# Reading a Binder Interface One Mutation at a Time

The surface that the binder covers is a mostly nonpolar patch with polar edges. Strands supply a lysine and several greasy side chains, and a neighbouring loop adds prolines, leucines and serines. The target is a peptide ABC transporter substrate-binding protein from Cyanophyceae, possibly only one domain of it. Proteins of this family capture peptides and hand them to a membrane transporter. Everything below, structures and outcomes alike, was computed; nothing was measured in the laboratory.

Target sequence: MTRNFLVDTLPTPKPIVSSDNSQETTPGREPVKVVIFGTKSGVNNTIITLYKLGFAQVNEWSPLLPSSNPGEVMSILTRHIVTT

Starting binder, a 69-residue minibinder: SLREMRLVREFIQRIRNYYREQFRNGESKARLKEYVRMIVEVYSFIFGLSERAAEQIIRENNEFIDSLQ

Structure prediction before any mutation:
């Protein structure tokens, strides 16, 4: 019987699964939420960086919303991902 | 837990001025309710709130939004 409770590997960082566009018939679409927390400038800069990398348009993100930490904001993107 | 639900409620109550200010700046009540749901869904995940507890917090904040002006 295994006695190691920390041997289970830490999850390897995996890229977000990039499902094909709508050309492939798939059984469903799933919502995924991406949340950025930080200062206003940090969140805005991250959104711009993700835009430059082709992840999302700037206007897909929610407005800067209050976070539970004072001086911190968050922005939320919901992406519908085709699962296979 | 009751403590985590209380923390979420206290936070959501603190942002009522945010809702009021956005409404006075021309944001629709429908859009504000979208923001409430987004915020509560994030914090429900973080604190592990039950669906029932999250729905109650959403309902309380929608009632506040409906009461605006």
């Amino acid at each position: 019987m295994t006695r190691n409770f920390l041997v289970d590997t830490l999850p390897t960082p995996k890229p977000i699964v990039s499902s094909d566009n709508s050309q492939e018939t798939t059984p469903g679409r799933e919502p995924v939420k991406v949340v950025i927390f930080g200062t206003k400038s940090g969140v805005n800069n991250t959104i711009i960086t993700l835009y430059k990398l082709g992840f999302a348009q700037v206007n897909e993100w929610s407005p800067l919303l209050p976070s539970s930490n004072p001086g911190e904001v968050m922005s939320i993107l919901t992406r519908h991902i085709v699962t296979t | 837990s009751l403590r985590e639900m209380r923390l979420v409620r206290e936070f959501i109550q603190r942002i009522r001025n945010y809702y009021r200010e956005q409404f006075r700046n021309g944001e629709s009540k429908a859009r504000l309710k979208e923001y409430v749901r987004m915020i509560v869904e994030v914090y429900s995940f973080i604190f592990g709130l039950s669906e029932r507890a999250a729905e109650q917090i959403i309902r309380e904040n929608n009632e506040f939004i409906d009461s605006l002006q």

On the target, K33, V35, F37, M74 and I76 lie in strands, while the loops contribute R3, F5 and the run from S62 to P70. The starting binder met this surface with two helices. From helix 1, F11 touched the target's P66, S67 and S68, I15 touched P66, and Y18 sat against L65 and P66. From helix 2, Y35 covered P63 and L65, I39 covered L65 and M74, and V42 met I76. E41 formed a salt bridge with K33, and Y43 hydrogen-bonded to S68. Each variant below changed the working design, meaning the best design up to that point.

## Y35W

The first variant replaced the tyrosine at binder position 35, in helix 2, with tryptophan. Predicted affinity decreased sharply, and the working design stayed as it was. Y35 had rested against the target's P63 and L65; with W35 the model no longer settled on a trustworthy arrangement. Tryptophan is bulkier than tyrosine and lacks its hydroxyl, so a poorer fit beside P63 and L65 is a reasonable inference.

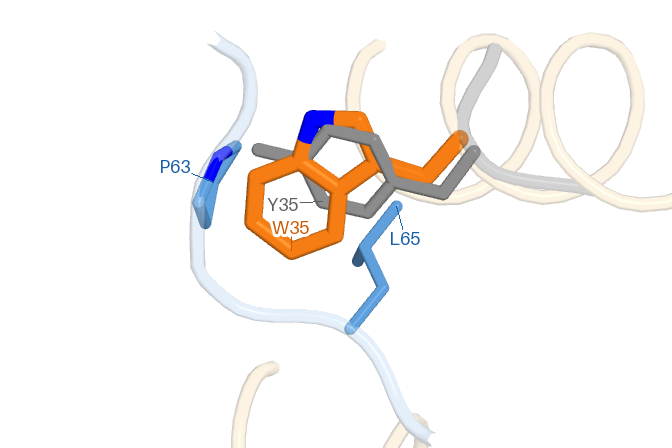
Y35W in close-up, with the old side chain in gray, the new one in orange and the target's P63 and L65 in blue. These views use one predicted model apiece and draw its polar contacts as dashes; the text follows the consensus of the predictions, so the two can differ.

## F11M

In helix 1, the phenylalanine at position 11 became methionine. This variant was predicted to bind worse, so F11 was kept. F11 had touched the target's P66, S67 and S68, whereas M11 kept only S68. The modelled pose also shifted, costing E41 its packing against K33 and Y43 a hydrogen bond to S68. Methionine is nonpolar but has no aromatic ring, and losing that flat surface may have weakened the hold on the loop.

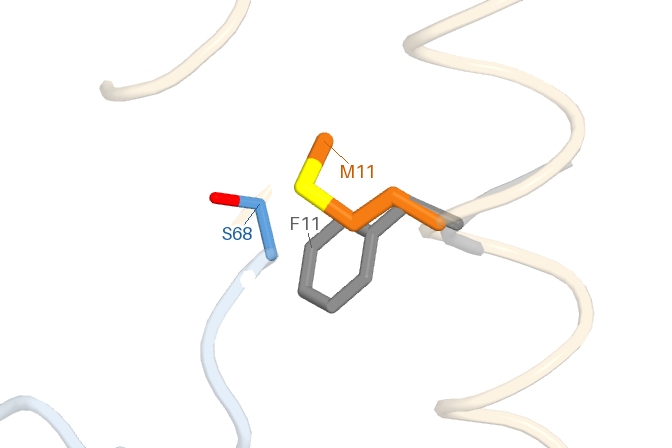
F11M in close-up, with the old binder laid onto the new pose and the target's S68 drawn.

## I46M + F47E

Two neighbouring mutations near the end of helix 2 came together: isoleucine to methionine at 46 and phenylalanine to glutamate at 47. The variant was predicted to bind better and became the working design. The contacts do not say why. Position 46 only grazed the target's F37 before and after, and position 47 had no lasting contact with either side chain. Glutamate is charged and phenylalanine greasy, so E47 may simply suit a site that was not buried against the target, but the pair cannot be split into separate contributions.

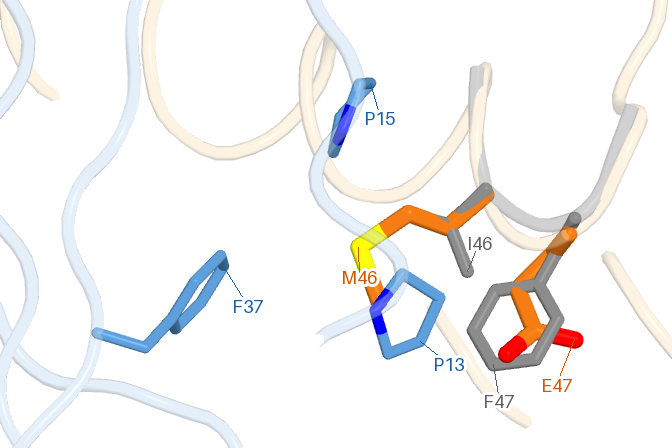
I46M + F47E in close-up, with the old binder laid onto the new pose and the target's P13, P15 and F37 drawn.

## R20I + M46V

The next variant changed arginine 20 in helix 1 to isoleucine and the new methionine 46 to valine. It was predicted to bind far worse, and neither mutation was carried forward. R20 had no steady contact with the target, and neither did I20. M46 had grazed F37; V46 lost even that. The pose moved, and Y43 lost a hydrogen bond to S68. Valine's shorter side chain may explain the lost touch at F37, but the size of the drop belongs to the pair.

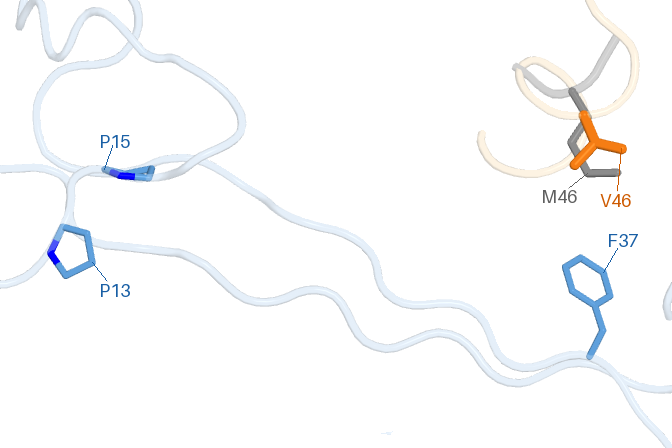
The M46V change in close-up, with the target's P13, P15 and F37 drawn.

## Y19A

Here the tyrosine at position 19 of helix 1 was cut back to alanine. Predicted affinity increased, and A19 joined the working design. Neither side chain had a steady contact with the target, so any benefit was indirect. Elsewhere, I39 gained contact with the target's P66, V42 with V35, and M46 with F37, while I15 lost its contact with P66. Removing a large side chain may have let the helices settle differently, though the contacts do not prove it.

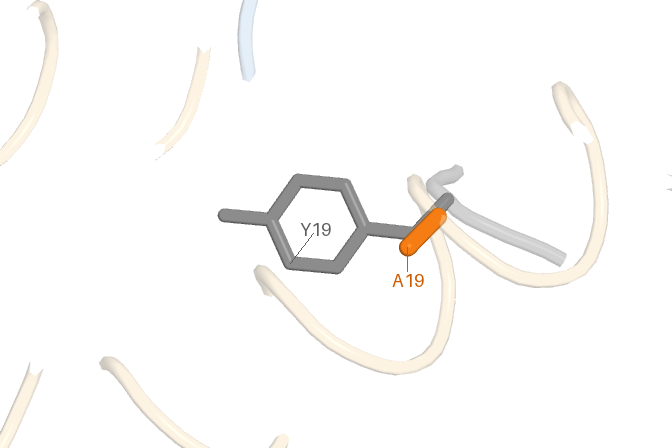
Y19A in close-up, with the old binder laid onto the new pose and no target residue near enough to be drawn.

## F11I

Position 11 was tested again, this time with isoleucine. The variant was predicted to bind far worse, and F11 remained. In the working design F11 touched the target's S68; I11 had no lasting contact. R14 lost its hydrogen bond to the backbone of S67, and Y43 lost hydrogen bonds to S67 and S68. V42 gained F37 and M74, and Y43 gained a bond to the backbone of P66, yet these did not compensate. Like methionine, isoleucine is greasy but not aromatic, which suggests that the ring matters here.

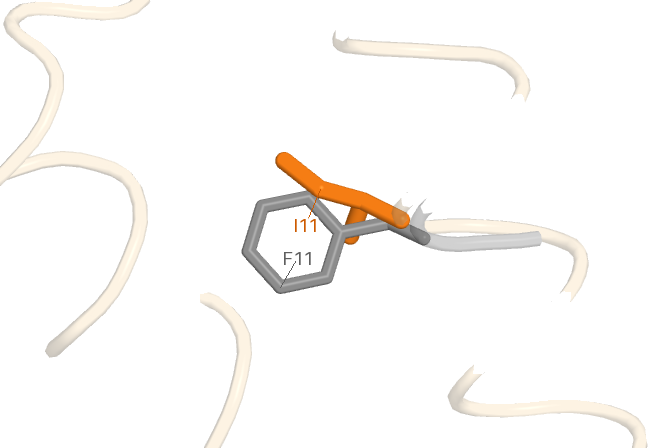
F11I in close-up, with the old binder laid onto the new pose and no target residue near enough to be drawn.

## M46V

This variant made the valine mutation at position 46 without any partner. It was predicted to bind worse, and M46 stayed. By now M46 was in firm contact with the target's F37, and V46 lost that contact. Methionine is longer and more flexible, so reach is a plausible reason. The decrease was plain rather than large, which hints that R20I added to the earlier drop, although the working design had also changed in between.

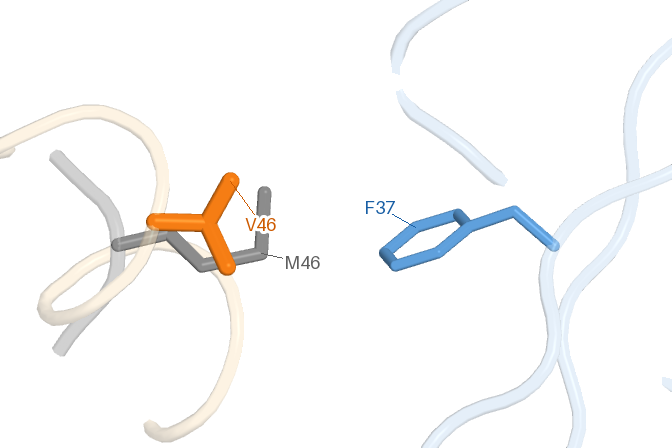
M46V in close-up, with the target's F37 drawn.

## Y35V

At position 35, tyrosine gave way to valine. Predicted affinity fell heavily, and the mutation was dropped. Y35 had lain against the target's P63 and L65, but with V35 the model gave no dependable placement. Valine has neither the aromatic ring nor the hydroxyl and is much smaller, so it probably left the proline and leucine poorly covered.

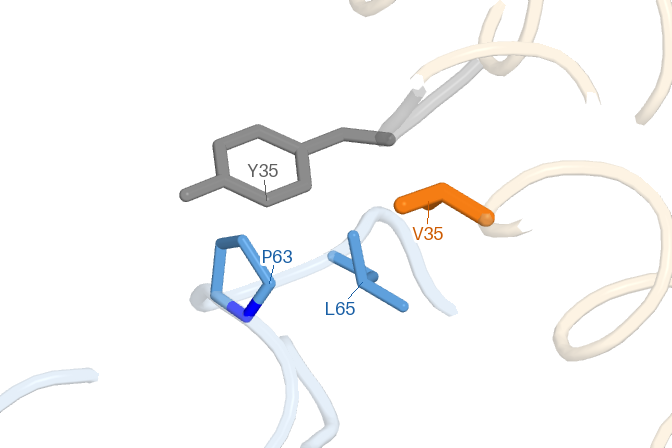
Y35V in close-up, with the target's P63 and L65 drawn.

## Y35F

Phenylalanine at position 35 was the gentlest substitution possible there, since it removes only the hydroxyl. Even so, the variant was predicted to bind far worse, and Y35 stayed. F35 still touched the target's P63 and L65, and V42 gained M74. What disappeared was at Y43, which lost its hydrogen bonds to S67, to S68 and to the backbone of S68. The hydroxyl of Y35 therefore seems to matter, but no hydrogen bond from it to the target was seen, so its role remains unclear.

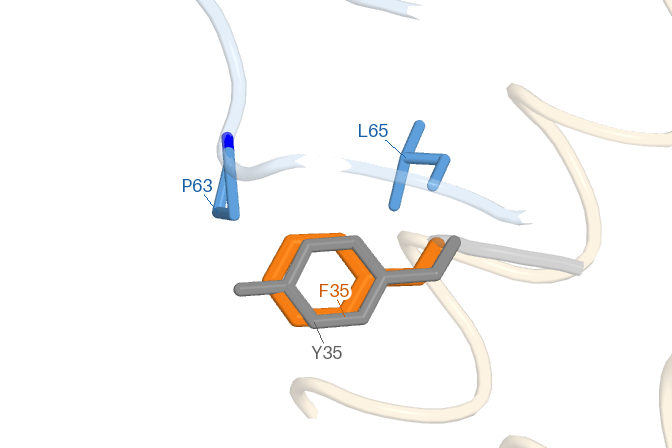
Y35F in close-up, with the old binder laid onto the new pose and the target's P63 and L65 drawn.

## E41V + E51Y

Two glutamates were replaced, E41 in helix 2 by valine and E51 in helix 3 by tyrosine. The pair was predicted to bind far worse and was not kept. E41 had formed a salt bridge with the target's K33, while E51 had no steady contact. The variant had no reliable modelled pose. Valine carries no charge and cannot pair with a lysine, so losing that bridge is a likely contributor, though E51Y was never tested apart from it.

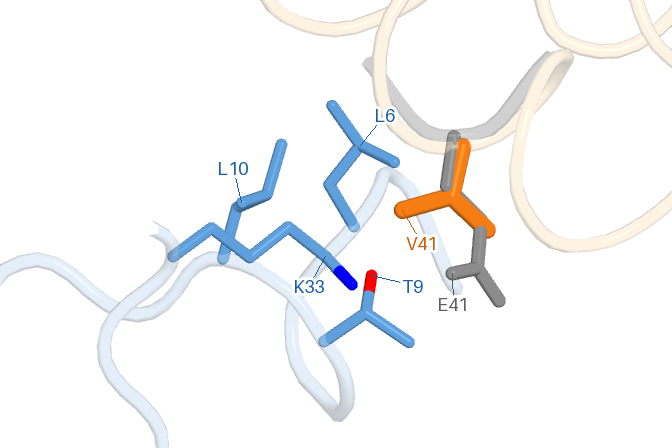
The E41V change in close-up, with the variant laid onto the earlier design's pose and the target's L6, T9, L10 and K33 drawn.

## R14G + R52I

Arginine 14 in helix 1 became glycine, and arginine 52 in helix 3 became isoleucine. Predicted affinity decreased greatly, and both arginines stayed. R14 had hydrogen-bonded to the backbone of the target's S67 and rested against P70; G14, having no side chain, did neither. Position 52 lacked steady target contact throughout. The pose shifted, Y43 lost its hydrogen bonds to S67 and S68, and V42 gained M74. The missing R14 contacts offer a sensible explanation, with the share of R52I unknown.

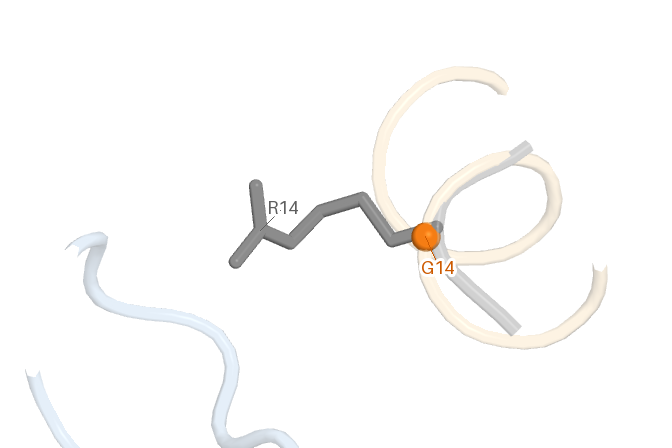
The R14G change in close-up, with the old binder laid onto the new pose and no target residue near enough to be drawn.

## R14W + I39F

This variant put tryptophan at position 14 and phenylalanine at position 39 in helix 2. It was predicted to bind far worse, leaving the working design unchanged. R14 had held the backbone of S67 and touched P70, and I39 had nestled against the target's L65, P66 and M74. No confident arrangement replaced them. Tryptophan lacks arginine's positive charge, and phenylalanine is larger than isoleucine; either change could have done the damage.

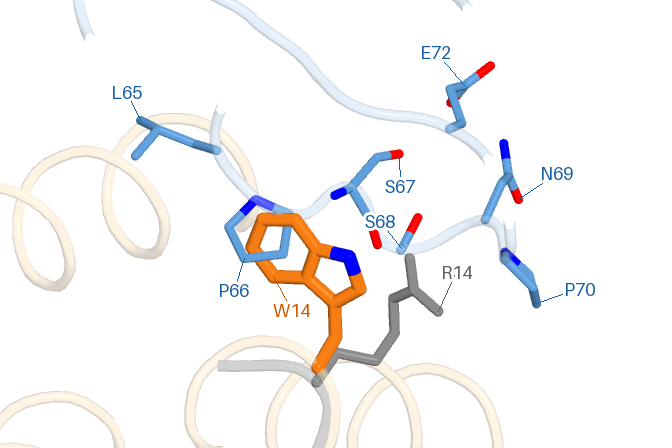
The R14W change in close-up, with the variant laid onto the earlier design's pose and the target's L65, P66, S67, S68, N69, P70 and E72 drawn.

## I15R

Isoleucine 15, in helix 1, was exchanged for arginine. The outcome was a large predicted loss of affinity, and I15 was retained. I15 had only brushed the target's P66, yet the model found no convincing pose for R15. Arginine is long and charged, which probably suits this spot beside a nonpolar proline badly. A faint contact did not mean a tolerant position.

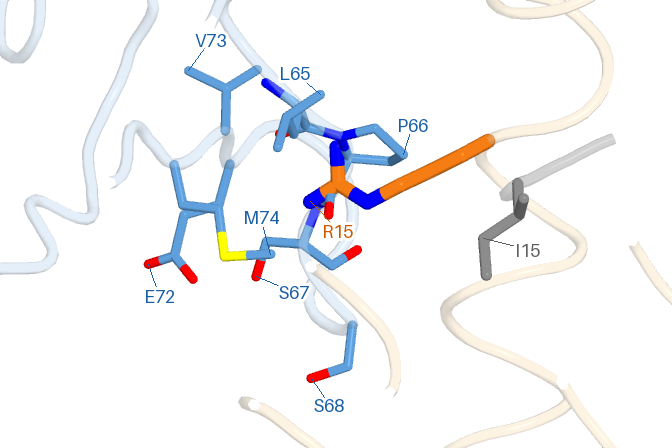
I15R in close-up, with the variant laid onto the earlier design's pose and the target's L65, P66, S67, S68, E72, V73 and M74 drawn.

## S44K

Serine 44 in helix 2 was changed to lysine. This variant was predicted to bind better, and K44 entered the working design. Neither side chain had a steady contact with the target. The pose shifted: R14 gained P66, and V42 gained F37 and M74, while Y43 gave up its hydrogen bonds to S67 and S68. Gains and losses were mixed, so the contacts do not settle why the prediction improved.

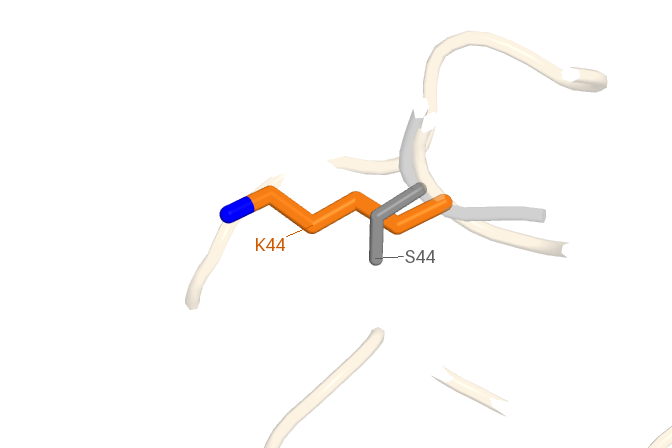
S44K in close-up, with the old binder laid onto the new pose and no target residue near enough to be drawn.

## R9K + R52S

Arginine 9 in helix 1 became lysine, and arginine 52 became serine. Predicted affinity was essentially unchanged, and the pair was not carried forward. None of these side chains had a steady contact with the target. The pose moved a little in its contacts: F11 gained S67, M38 gained S62 and Y43 gained a hydrogen bond to the backbone of S68, while R14 lost P66 and V42 lost F37 and M74. The exchange roughly balanced. R9K also preserves the positive charge.

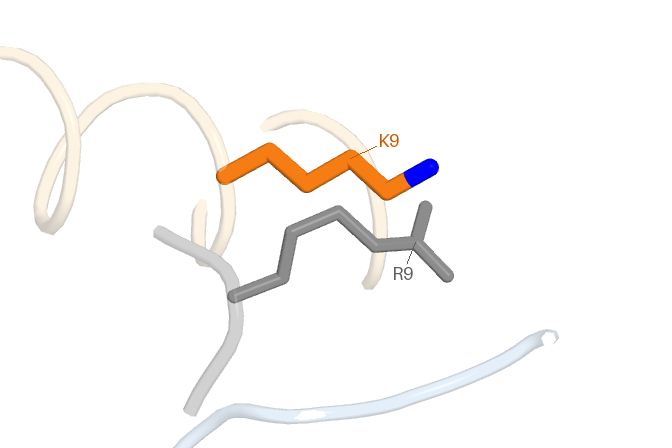
The R9K change in close-up, with the old binder laid onto the new pose and no target residue near enough to be drawn.

## R14Y + E47R

Tyrosine was placed at position 14 and arginine at position 47. The variant was predicted to bind far worse, and both original residues stayed. In the working design R14 touched the target's P66 and P70 and hydrogen-bonded to the backbone of S67 and S68, while E47 now hydrogen-bonded to S68. The variant had no trustworthy pose. Tyrosine is uncharged and E47R reverses a charge, so both positions are suspects.

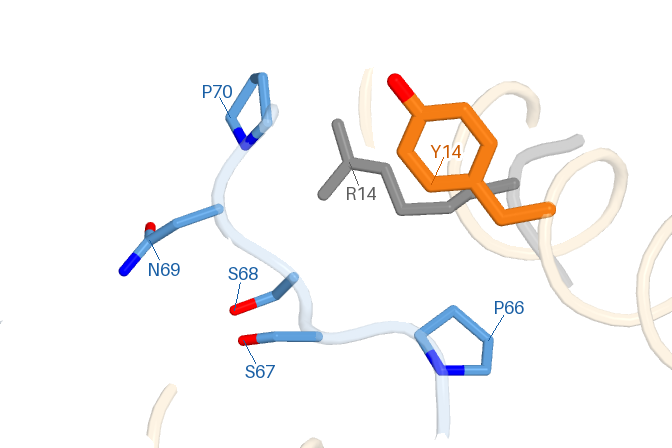
The R14Y change in close-up, with the target's P66, S67, S68, N69 and P70 drawn.

## R14F

Phenylalanine replaced arginine 14 with no accompanying mutation. Predicted affinity decreased sharply, and R14 was kept. The same contacts were at stake, to P66, P70 and the backbone of S67 and S68, and again no dependable pose emerged. Phenylalanine can offer nonpolar surface but its side chain cannot form hydrogen bonds, which likely explains part of the loss. Here the effect belongs to position 14 alone.

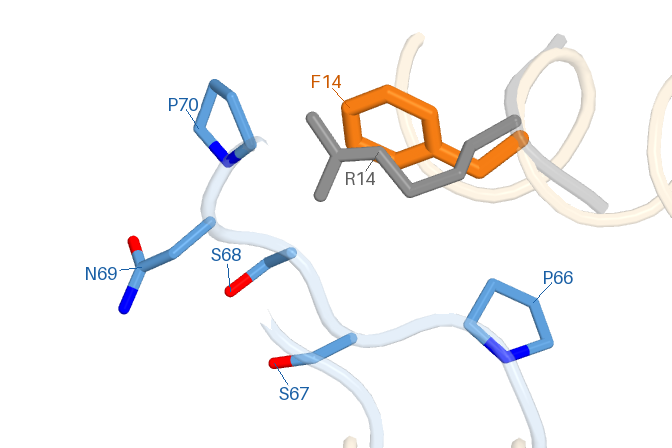
R14F in close-up, with the target's P66, S67, S68, N69 and P70 drawn.

## The best design

The overall best was the working design that emerged from S44K. It carries Y19A, S44K, I46M and F47E, and it is predicted to bind far better than the starting binder, with a confidently modelled interface.

Final binder: SLREMRLVREFIQRIRNYAREQFRNGESKARLKEYVRMIVEVYKFMEGLSERAAEQIIRENNEFIDSLQ

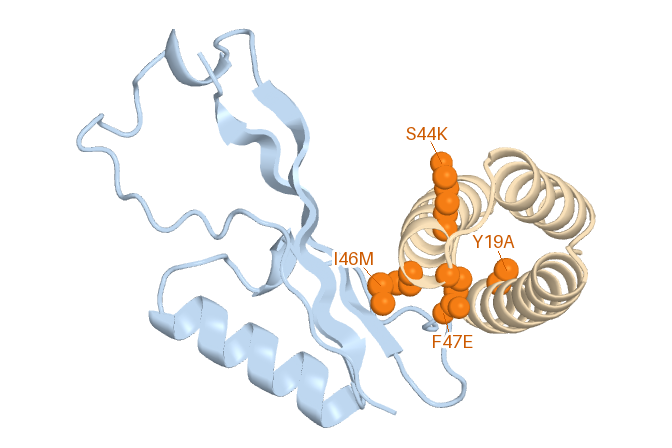
The whole final complex, with the target in pale blue, the binder in pale orange and the side chains that differ from the start as orange spheres.

## What this target wants from a binder

The predictions favor a binder that covers the target's proline- and leucine-rich loop with well-matched side chains and satisfies the polar groups around it. Position 35 should stay tyrosine: tryptophan, valine and phenylalanine all brought large predicted losses, even though phenylalanine kept the contacts with P63 and L65. Position 11 wants an aromatic side chain near S68, since methionine and isoleucine both fell short.

Position 14 favors arginine, which can reach the backbone of S67 and S68 while lying against P66 and P70. Phenylalanine failed there by itself in the predictions, and glycine, tryptophan and tyrosine did so alongside other mutations. Position 15 should avoid arginine's charge and length. At position 46, methionine reaches F37 better than valine.

Other advice is more tentative. Glutamate at 41 is worth keeping opposite K33, and isoleucine at 39 against L65, P66 and M74, but each was changed only with a partner. Glutamate at 47 ended up bonded to S68, though its benefit was never separated from that of M46.

Finally, residues without direct contact still deserve attention. Alanine at 19 and lysine at 44 each improved the prediction, for reasons the contacts leave open, while changing R9 and R52 together made little difference. The predictions favor protecting the key loop contacts first, then exploring such outlying positions one at a time.